A protein surface that mixes exposed hydrophobic side chains with acidic ones poses an awkward problem: a binder has to cover the greasy parts without stranding a charge away from water. The site considered here, on a BrnT family toxin from an Acidobacteriota bacterium, is such a surface, and the binder was a nanobody. All the structures and binding outcomes described here were predicted by computer, not measured.

Target sequence: MEFEWDENKNVANIKNHDGISFEKAVKAFDDDLAIPFEDLEHSDENETRYGLIEMCETSLVFVSFTFRGENCRIISARKASRKMEKIYADND

Starting nanobody: QVQLQESGGGLVQAGGSLRLSCVASGRTLSKDAVVWFRQAPGKERKFVAAILRRGILYAESVKGRFTISRDNAKNTVHLQMNSLKPEDTAVYYCHSVRPYTGESYWGKGTQVTVSS

In silico complex, binder last:
């Protein structure tokens, strides 16, 4: 499984989301405590979006992605909300 | 030598059920992300379901019909496939991804054929 993304969206994500790059976000797929879920608010009839709450270096990050063939396509990455932080911590 | 082996495929009539297994040797799956993909003839591989330590994802086309599960004692991941449709006909592959290293492995696939 390989990762892909739109480089323009990556540049915009760095600008808009605290310097978080998609390159950095995909390293957090290494977090064995990451929590996946379906992102129903951003899914449409043609493409299901998924989310991953994951530890990226020292910050908890929410990554939005989908599958294109056997590839994982990164759509956005941002700091986790307080609700997401609680979800991640409570699943001890 | 790490190996993944799928089993449980076969020929089944529409509406039937099959249970696929993915057994690992040379590697413990308990912390891995394990993903089922399928490939219909002439098509690219497509995501079916994933199991992580802390959650499960399904493709919309299989949600409610397929159940992914993990049996750590047997180092096995299962895909229970119910209410099968002809469009589920494919080779099913399991894929494992080790946390922290990103090391990944593919199984050889098991054929599922659903007749109308």
């Amino acid at each position: 499984m390989e990762f892909e993304w739109d480089e323009n969206k990556n540049v915009a994500n760095i600008k808009n989301h605290d310097g978080i790059s998609f390159e950095k976000a995909v390293k957090a797929f290494d977090d064995d405590l990451a929590i996946p879920f379906e992102d129903l608010e951003h899914s449409d009839e043609n493409e299901t979006r998924y989310g991953l709450i994951e530890m990226c270096e020292t910050s908890l990050v929410f990554v939005s992605f989908t599958f294109r063939g056997e590839n994982c396509r990164i759509i956005s990455a941002r700091k986790a909300s307080r609700k997401m932080e609680k979800i991640y911590a409570d699943n001890d | 030598q790490v190996q993944l082996q799928e089993s449980g495929g076969g020929l089944v009539q529409a509406g039937g059920s099959l249970r696929l297994s993915c057994v690992a040797s040379g590697r413990t799956l308990s912390k891995d992300a394990v993903v089922w993909f399928r490939q219909a003839p002439g098509k690219e591989r497509k995501f079916v379901a994933a199991i992580l330590r802390r959650g499960i994802l399904y493709a919309e086309s299989v949600k409610g019909r397929f159940t992914i599960s993990r049996d750590n004692a047997k180092n096995t991941v299962h895909l229970q496939m119910n209410s099968l449709k002809p469009e589920d006909t494919a080779v099913y592959y399991c894929h494992s991804v080790r946390p922290y290293t990103g090391e990944s492995y593919w199984g050889k696939g098991t054929q599922v054929t659903v007749s109308s």

Residues are numbered sequentially along each chain, not by an antibody scheme. In the starting model, the nanobody's CDR2 loop lay across the target's strands around Pro36 and Tyr50, CDR3 reached the target's Asp30 and Asp32, and the framework met its Glu70.

The first variant combined Ala33→Ile in CDR1 with Leu52→Phe in CDR2, and the calculation favored it. Alanine had made no steady contact, whereas isoleucine grazed target Phe29. Phenylalanine kept the contact with target Pro36 and also reached the target's own Leu52. Fuller hydrophobic coverage may explain the gain, and both mutations were kept.

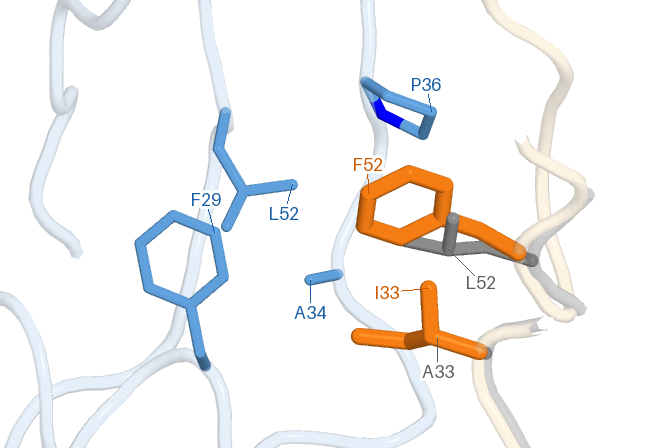
Ala33→Ile and Leu52→Phe, with old side chains in gray, new ones in orange, and target Phe29, Pro36 and Leu52 in blue. Each close-up shows one of several predicted models, with close polar atoms joined by dashes; the text goes by what most predictions agree on, which may be fewer bonds.

Lys31→Arg in CDR1, together with Arg98→Leu in CDR3, was predicted to be helpful. Lysine had only brushed target Asp32, but arginine formed a salt bridge with it. At position 98, an arginine without a steady partner gave way to a leucine lightly touching target Asp30. Their contributions could not be separated, and both were carried forward.

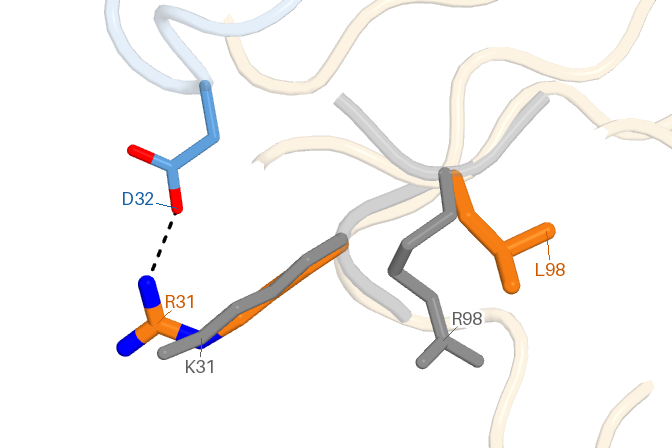
Lys31→Arg and Arg98→Leu, shown with target Asp32.

Pairing Leu57→Phe in CDR2 with Gly102→Arg in CDR3 was strongly disfavored by the calculation. The ring at 57 traded target Phe37 for Phe67, while binder Phe47 and Phe52 lost contact with target Tyr50 and Pro36, respectively. Arg102 gained contacts, including a salt bridge to target Asp30, but disturbed packing on the strands may have outweighed them. Neither mutation was kept.

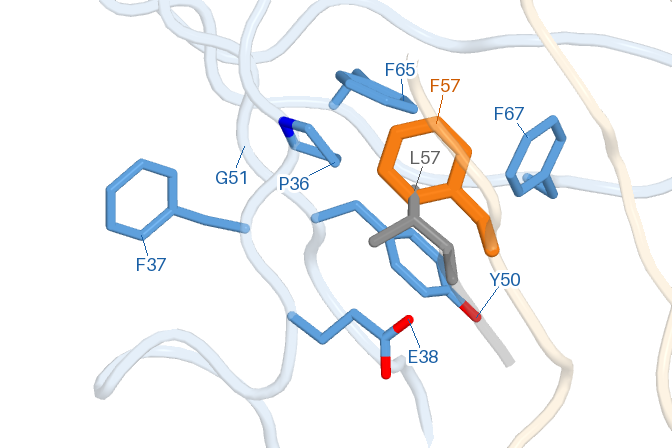
Leu57→Phe among target Pro36, Phe37, Tyr50, Phe65 and Phe67.

Phe52→Ser in CDR2 was predicted to be very harmful and was dropped. The ring had rested on target Pro36 and Leu52, and with serine the nanobody could not be placed reliably. A small polar group is probably a poor cover for that nonpolar patch.

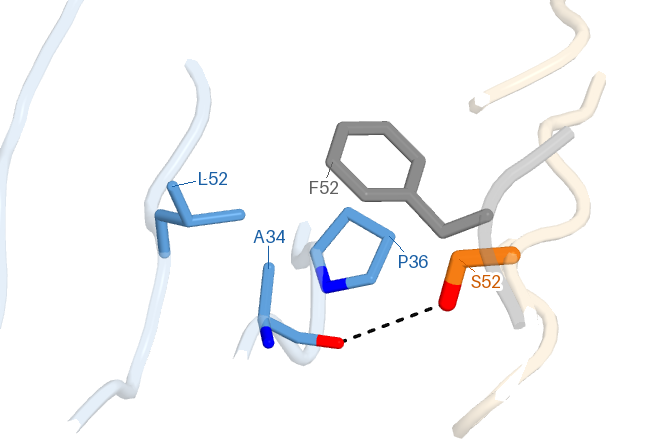
Phe52→Ser beside target Ala34, Pro36 and Leu52.

In CDR3, Val97→Met was favored and joined the best design so far. Valine had touched only target Met1, while the longer, flexible methionine also reached Phe3. Binder Phe37 settled against target Met1 too, suggesting a more complete hydrophobic cluster around the target's N-terminus.

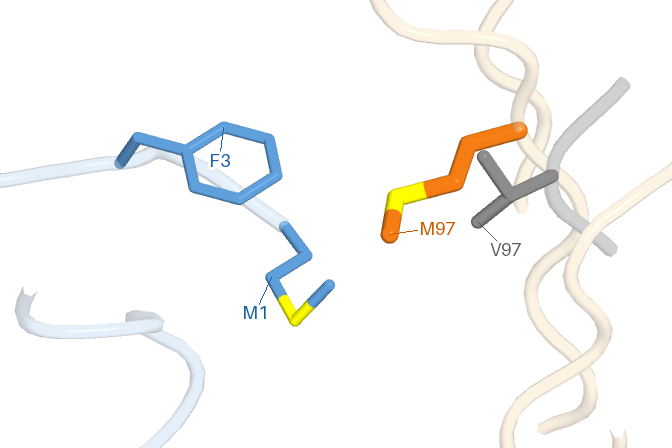
Val97→Met next to target Met1 and Phe3.

Tyr58→Leu in CDR2 was predicted to be harmless but no improvement, so tyrosine stayed. Both residues hydrogen-bonded to target Tyr50 through their backbone, which probably explains why the side chain mattered little.

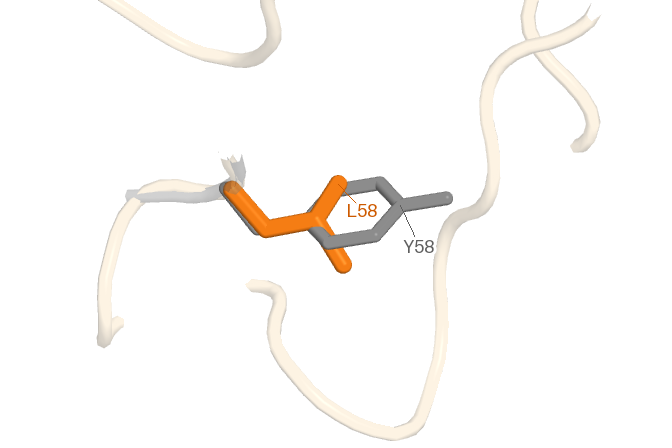
Tyr58→Leu, with no target residue close enough to be drawn.

Gly55→Met, also in CDR2, was heavily disfavored and was discarded. Glycine had barely met target Pro36, and methionine packed against both Pro36 and Leu52. However, binder Arg31 lost its salt bridge to target Asp32, and the framework lost contacts with target Gly69 and Tyr50. Making room for a side chain here may have shifted the whole nanobody.

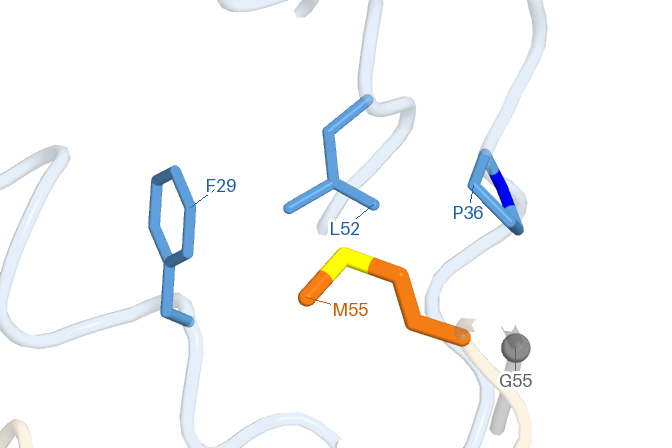
Gly55→Met near target Phe29, Pro36 and Leu52, with the old binder laid onto the new pose.

With Tyr100→Ser in CDR3, the calculation favored the change, and it was kept. Tyrosine had leaned on target Lys27 and Asp30, with a hydrogen bond from its backbone to Asp30. Serine preserved that bond, added another to Asp30 through its hydroxyl, and made a backbone-to-backbone bond with Lys27. A short polar side chain seemed to let the loop fit closely against this acidic spot.

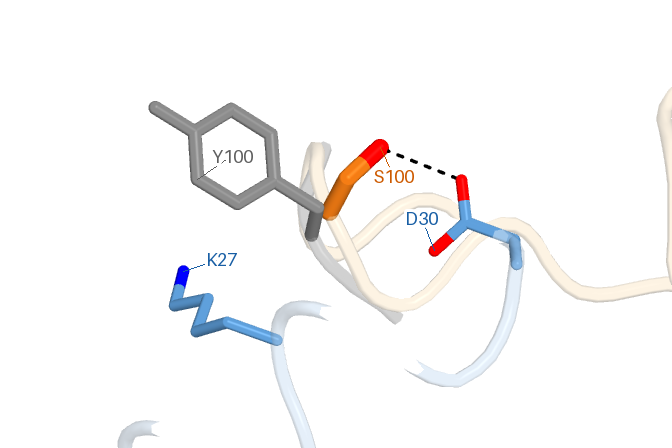
Tyr100→Ser beside target Lys27 and Asp30.

The reversion Phe52→Leu was predicted to be roughly neutral, and phenylalanine remained. Leucine lost target Leu52 but still covered Pro36, so either sizeable hydrophobic residue appeared adequate. This hints that Ile33 mattered in the first variant, although it was never tested alone.

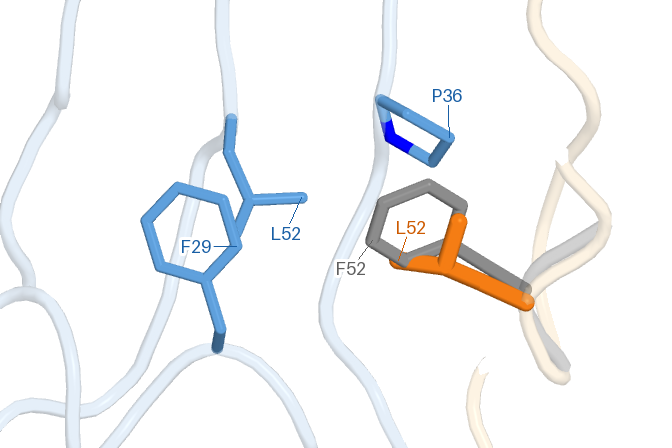
Phe52→Leu with target Phe29, Pro36 and Leu52.

Arg53→Leu in CDR2 came out as very harmful in the prediction and was rejected. Arginine had packed against target Asp32 and formed a salt bridge with it, whereas leucine only skimmed Asp32 and Leu33. Binder Met97 also lost target Met1 and Phe3, so the charge pair may help position more than its own loop.

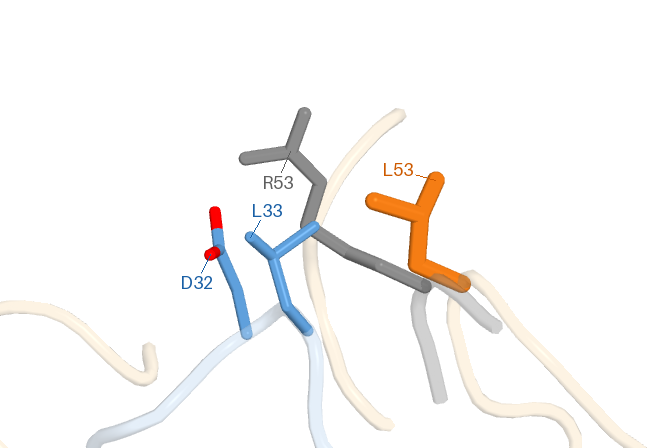
Arg53→Leu beside target Asp32 and Leu33.

A variant carrying Leu57→Trp in CDR2 and Leu98→Val in CDR3 was strongly disfavored, and both leucines stayed. Leu57 had nestled among target Pro36, Phe37, Tyr50 and Phe65, and Leu98 had lain against target Asp30. No dependable model of the new complex emerged. Tryptophan may have been too bulky, but there were no contacts to confirm it.

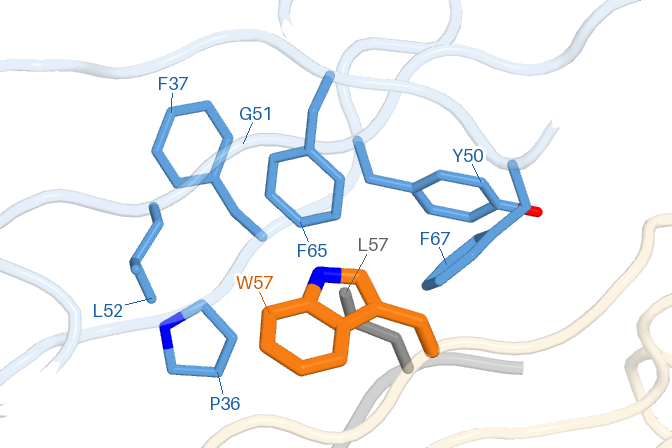
Leu57→Trp among target Pro36, Phe37, Tyr50 and Phe65.

Two CDR2 mutations, Arg54→Ser and Leu57→Thr, were together predicted to do great harm and were set aside. Arginine had hydrogen-bonded to the backbone of target Leu33 and Tyr88 and packed against Leu33, Ile35 and Asn91. Serine kept only the Leu33 packing and bonded to the backbone of target Asp32. The smaller, more polar threonine lost target Phe37 and Phe65. Either change could have been responsible.

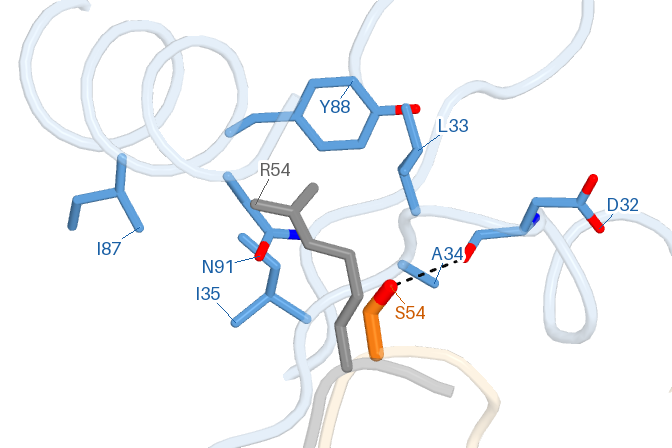
Arg54→Ser with target Asp32, Leu33, Ile35, Tyr88 and Asn91.

Leu57→Val with Pro99→Lys in CDR3 was disfavored, and neither was adopted. Valine picked up target Glu38 but no longer reached Phe65. Proline had touched target Phe3, Val26, Phe29 and Asp30, and lysine retained only Asp30, without forming a salt bridge. Both mutations gave up hydrophobic contact, a plausible reason for the decline.

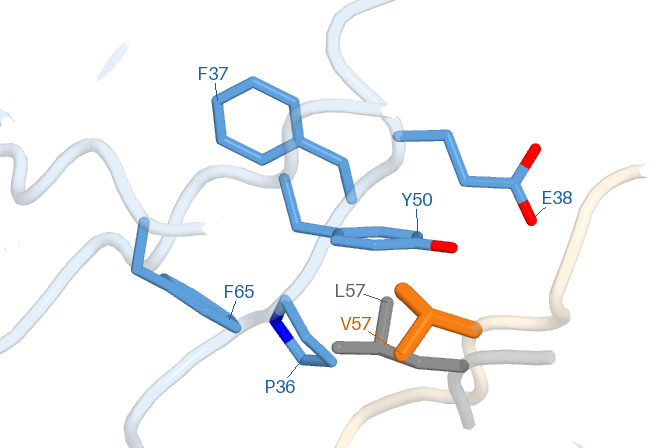
Leu57→Val among target Pro36, Phe37, Glu38, Tyr50 and Phe65.

For Ser100→Gln in CDR3, the predicted effect was harmful, so serine stayed. Glutamine bonded to the backbone of target Asp30, but the bonds to that residue's side chain and to target Lys27 disappeared. Binder Pro99 also slipped off target Phe3. Polarity alone was apparently not enough, and the longer side chain may have displaced the loop.

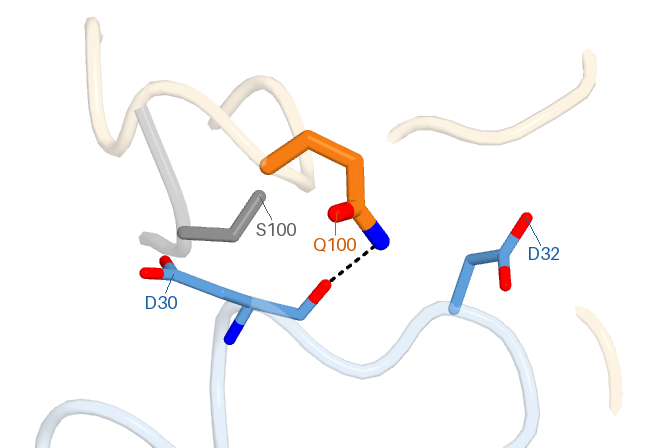
Ser100→Gln near target Asp30 and Asp32, with the old binder laid onto the new pose.

Arg54→Ile in CDR2 made little difference to the calculation and was not taken up. Isoleucine retained only the packing on target Leu33, so arginine's hydrogen bonds seemed dispensable. That casts suspicion on Thr57 in the earlier pair, though serine at 54 need not behave like isoleucine.

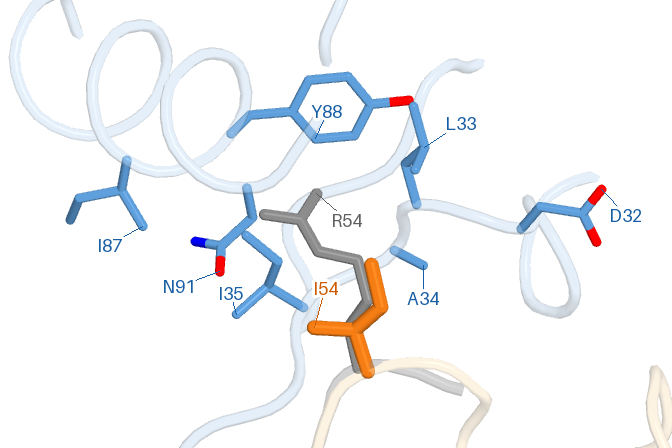
Arg54→Ile with target Leu33, Ile35, Tyr88 and Asn91.

Next door, Arg53→Gln was strongly disfavored, and arginine was retained. Glutamine still lay against target Asp32 but could not form the salt bridge, and binder Ile33 and Leu98 lost contact with target Asp30. Since a greasy and a polar replacement both fared badly, the positive charge was probably what counted.

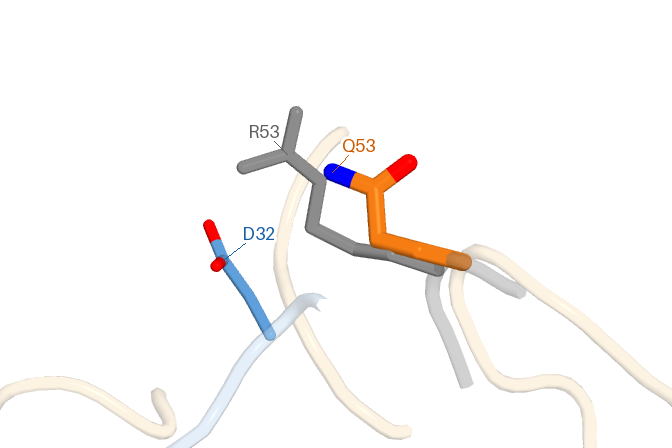
Arg53→Gln beside target Asp32.

The best design overall carried Lys31→Arg, Ala33→Ile, Leu52→Phe, Val97→Met, Arg98→Leu and Tyr100→Ser. The calculation favored it by a wide margin over the starting nanobody, and its interface was predicted with confidence.

Final nanobody: QVQLQESGGGLVQAGGSLRLSCVASGRTLSRDIVVWFRQAPGKERKFVAAIFRRGILYAESVKGRFTISRDNAKNTVHLQMNSLKPEDTAVYYCHSMLPSTGESYWGKGTQVTVSS

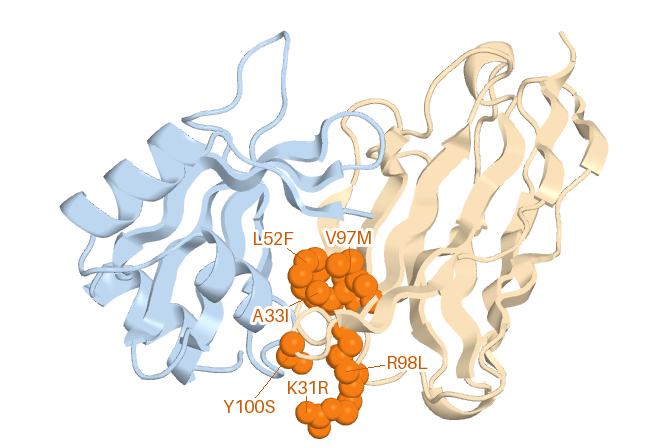
The final complex, with the target in pale blue, the binder in pale orange and the side chains that differ from the start as orange spheres.

On this target, the predictions favored a binder that gives the acidic residues specific partners. Target Asp32 was best served by arginine at binder position 53, probably supported by Arg31, and target Asp30 by a small hydrogen-bonding serine at 100. The nonpolar patches called for well-fitted hydrophobic residues: phenylalanine or leucine at 52 over target Pro36, leucine at 57 among the aromatic residues of the strands, and methionine at 97 and proline at 99 around target Phe3. Binder positions 54 and 58 each tolerated a hydrophobic replacement.

The predictions argued against removing the charge at 53, putting a small polar residue at 52, adding bulk at Gly55 or lengthening Ser100. Every variant that replaced binder Leu57 was also disfavored, whether the new residue was larger or smaller, although each carried a second mutation. Extra contact at one position was no guarantee of a better prediction when the rest of the interface had to move to allow it.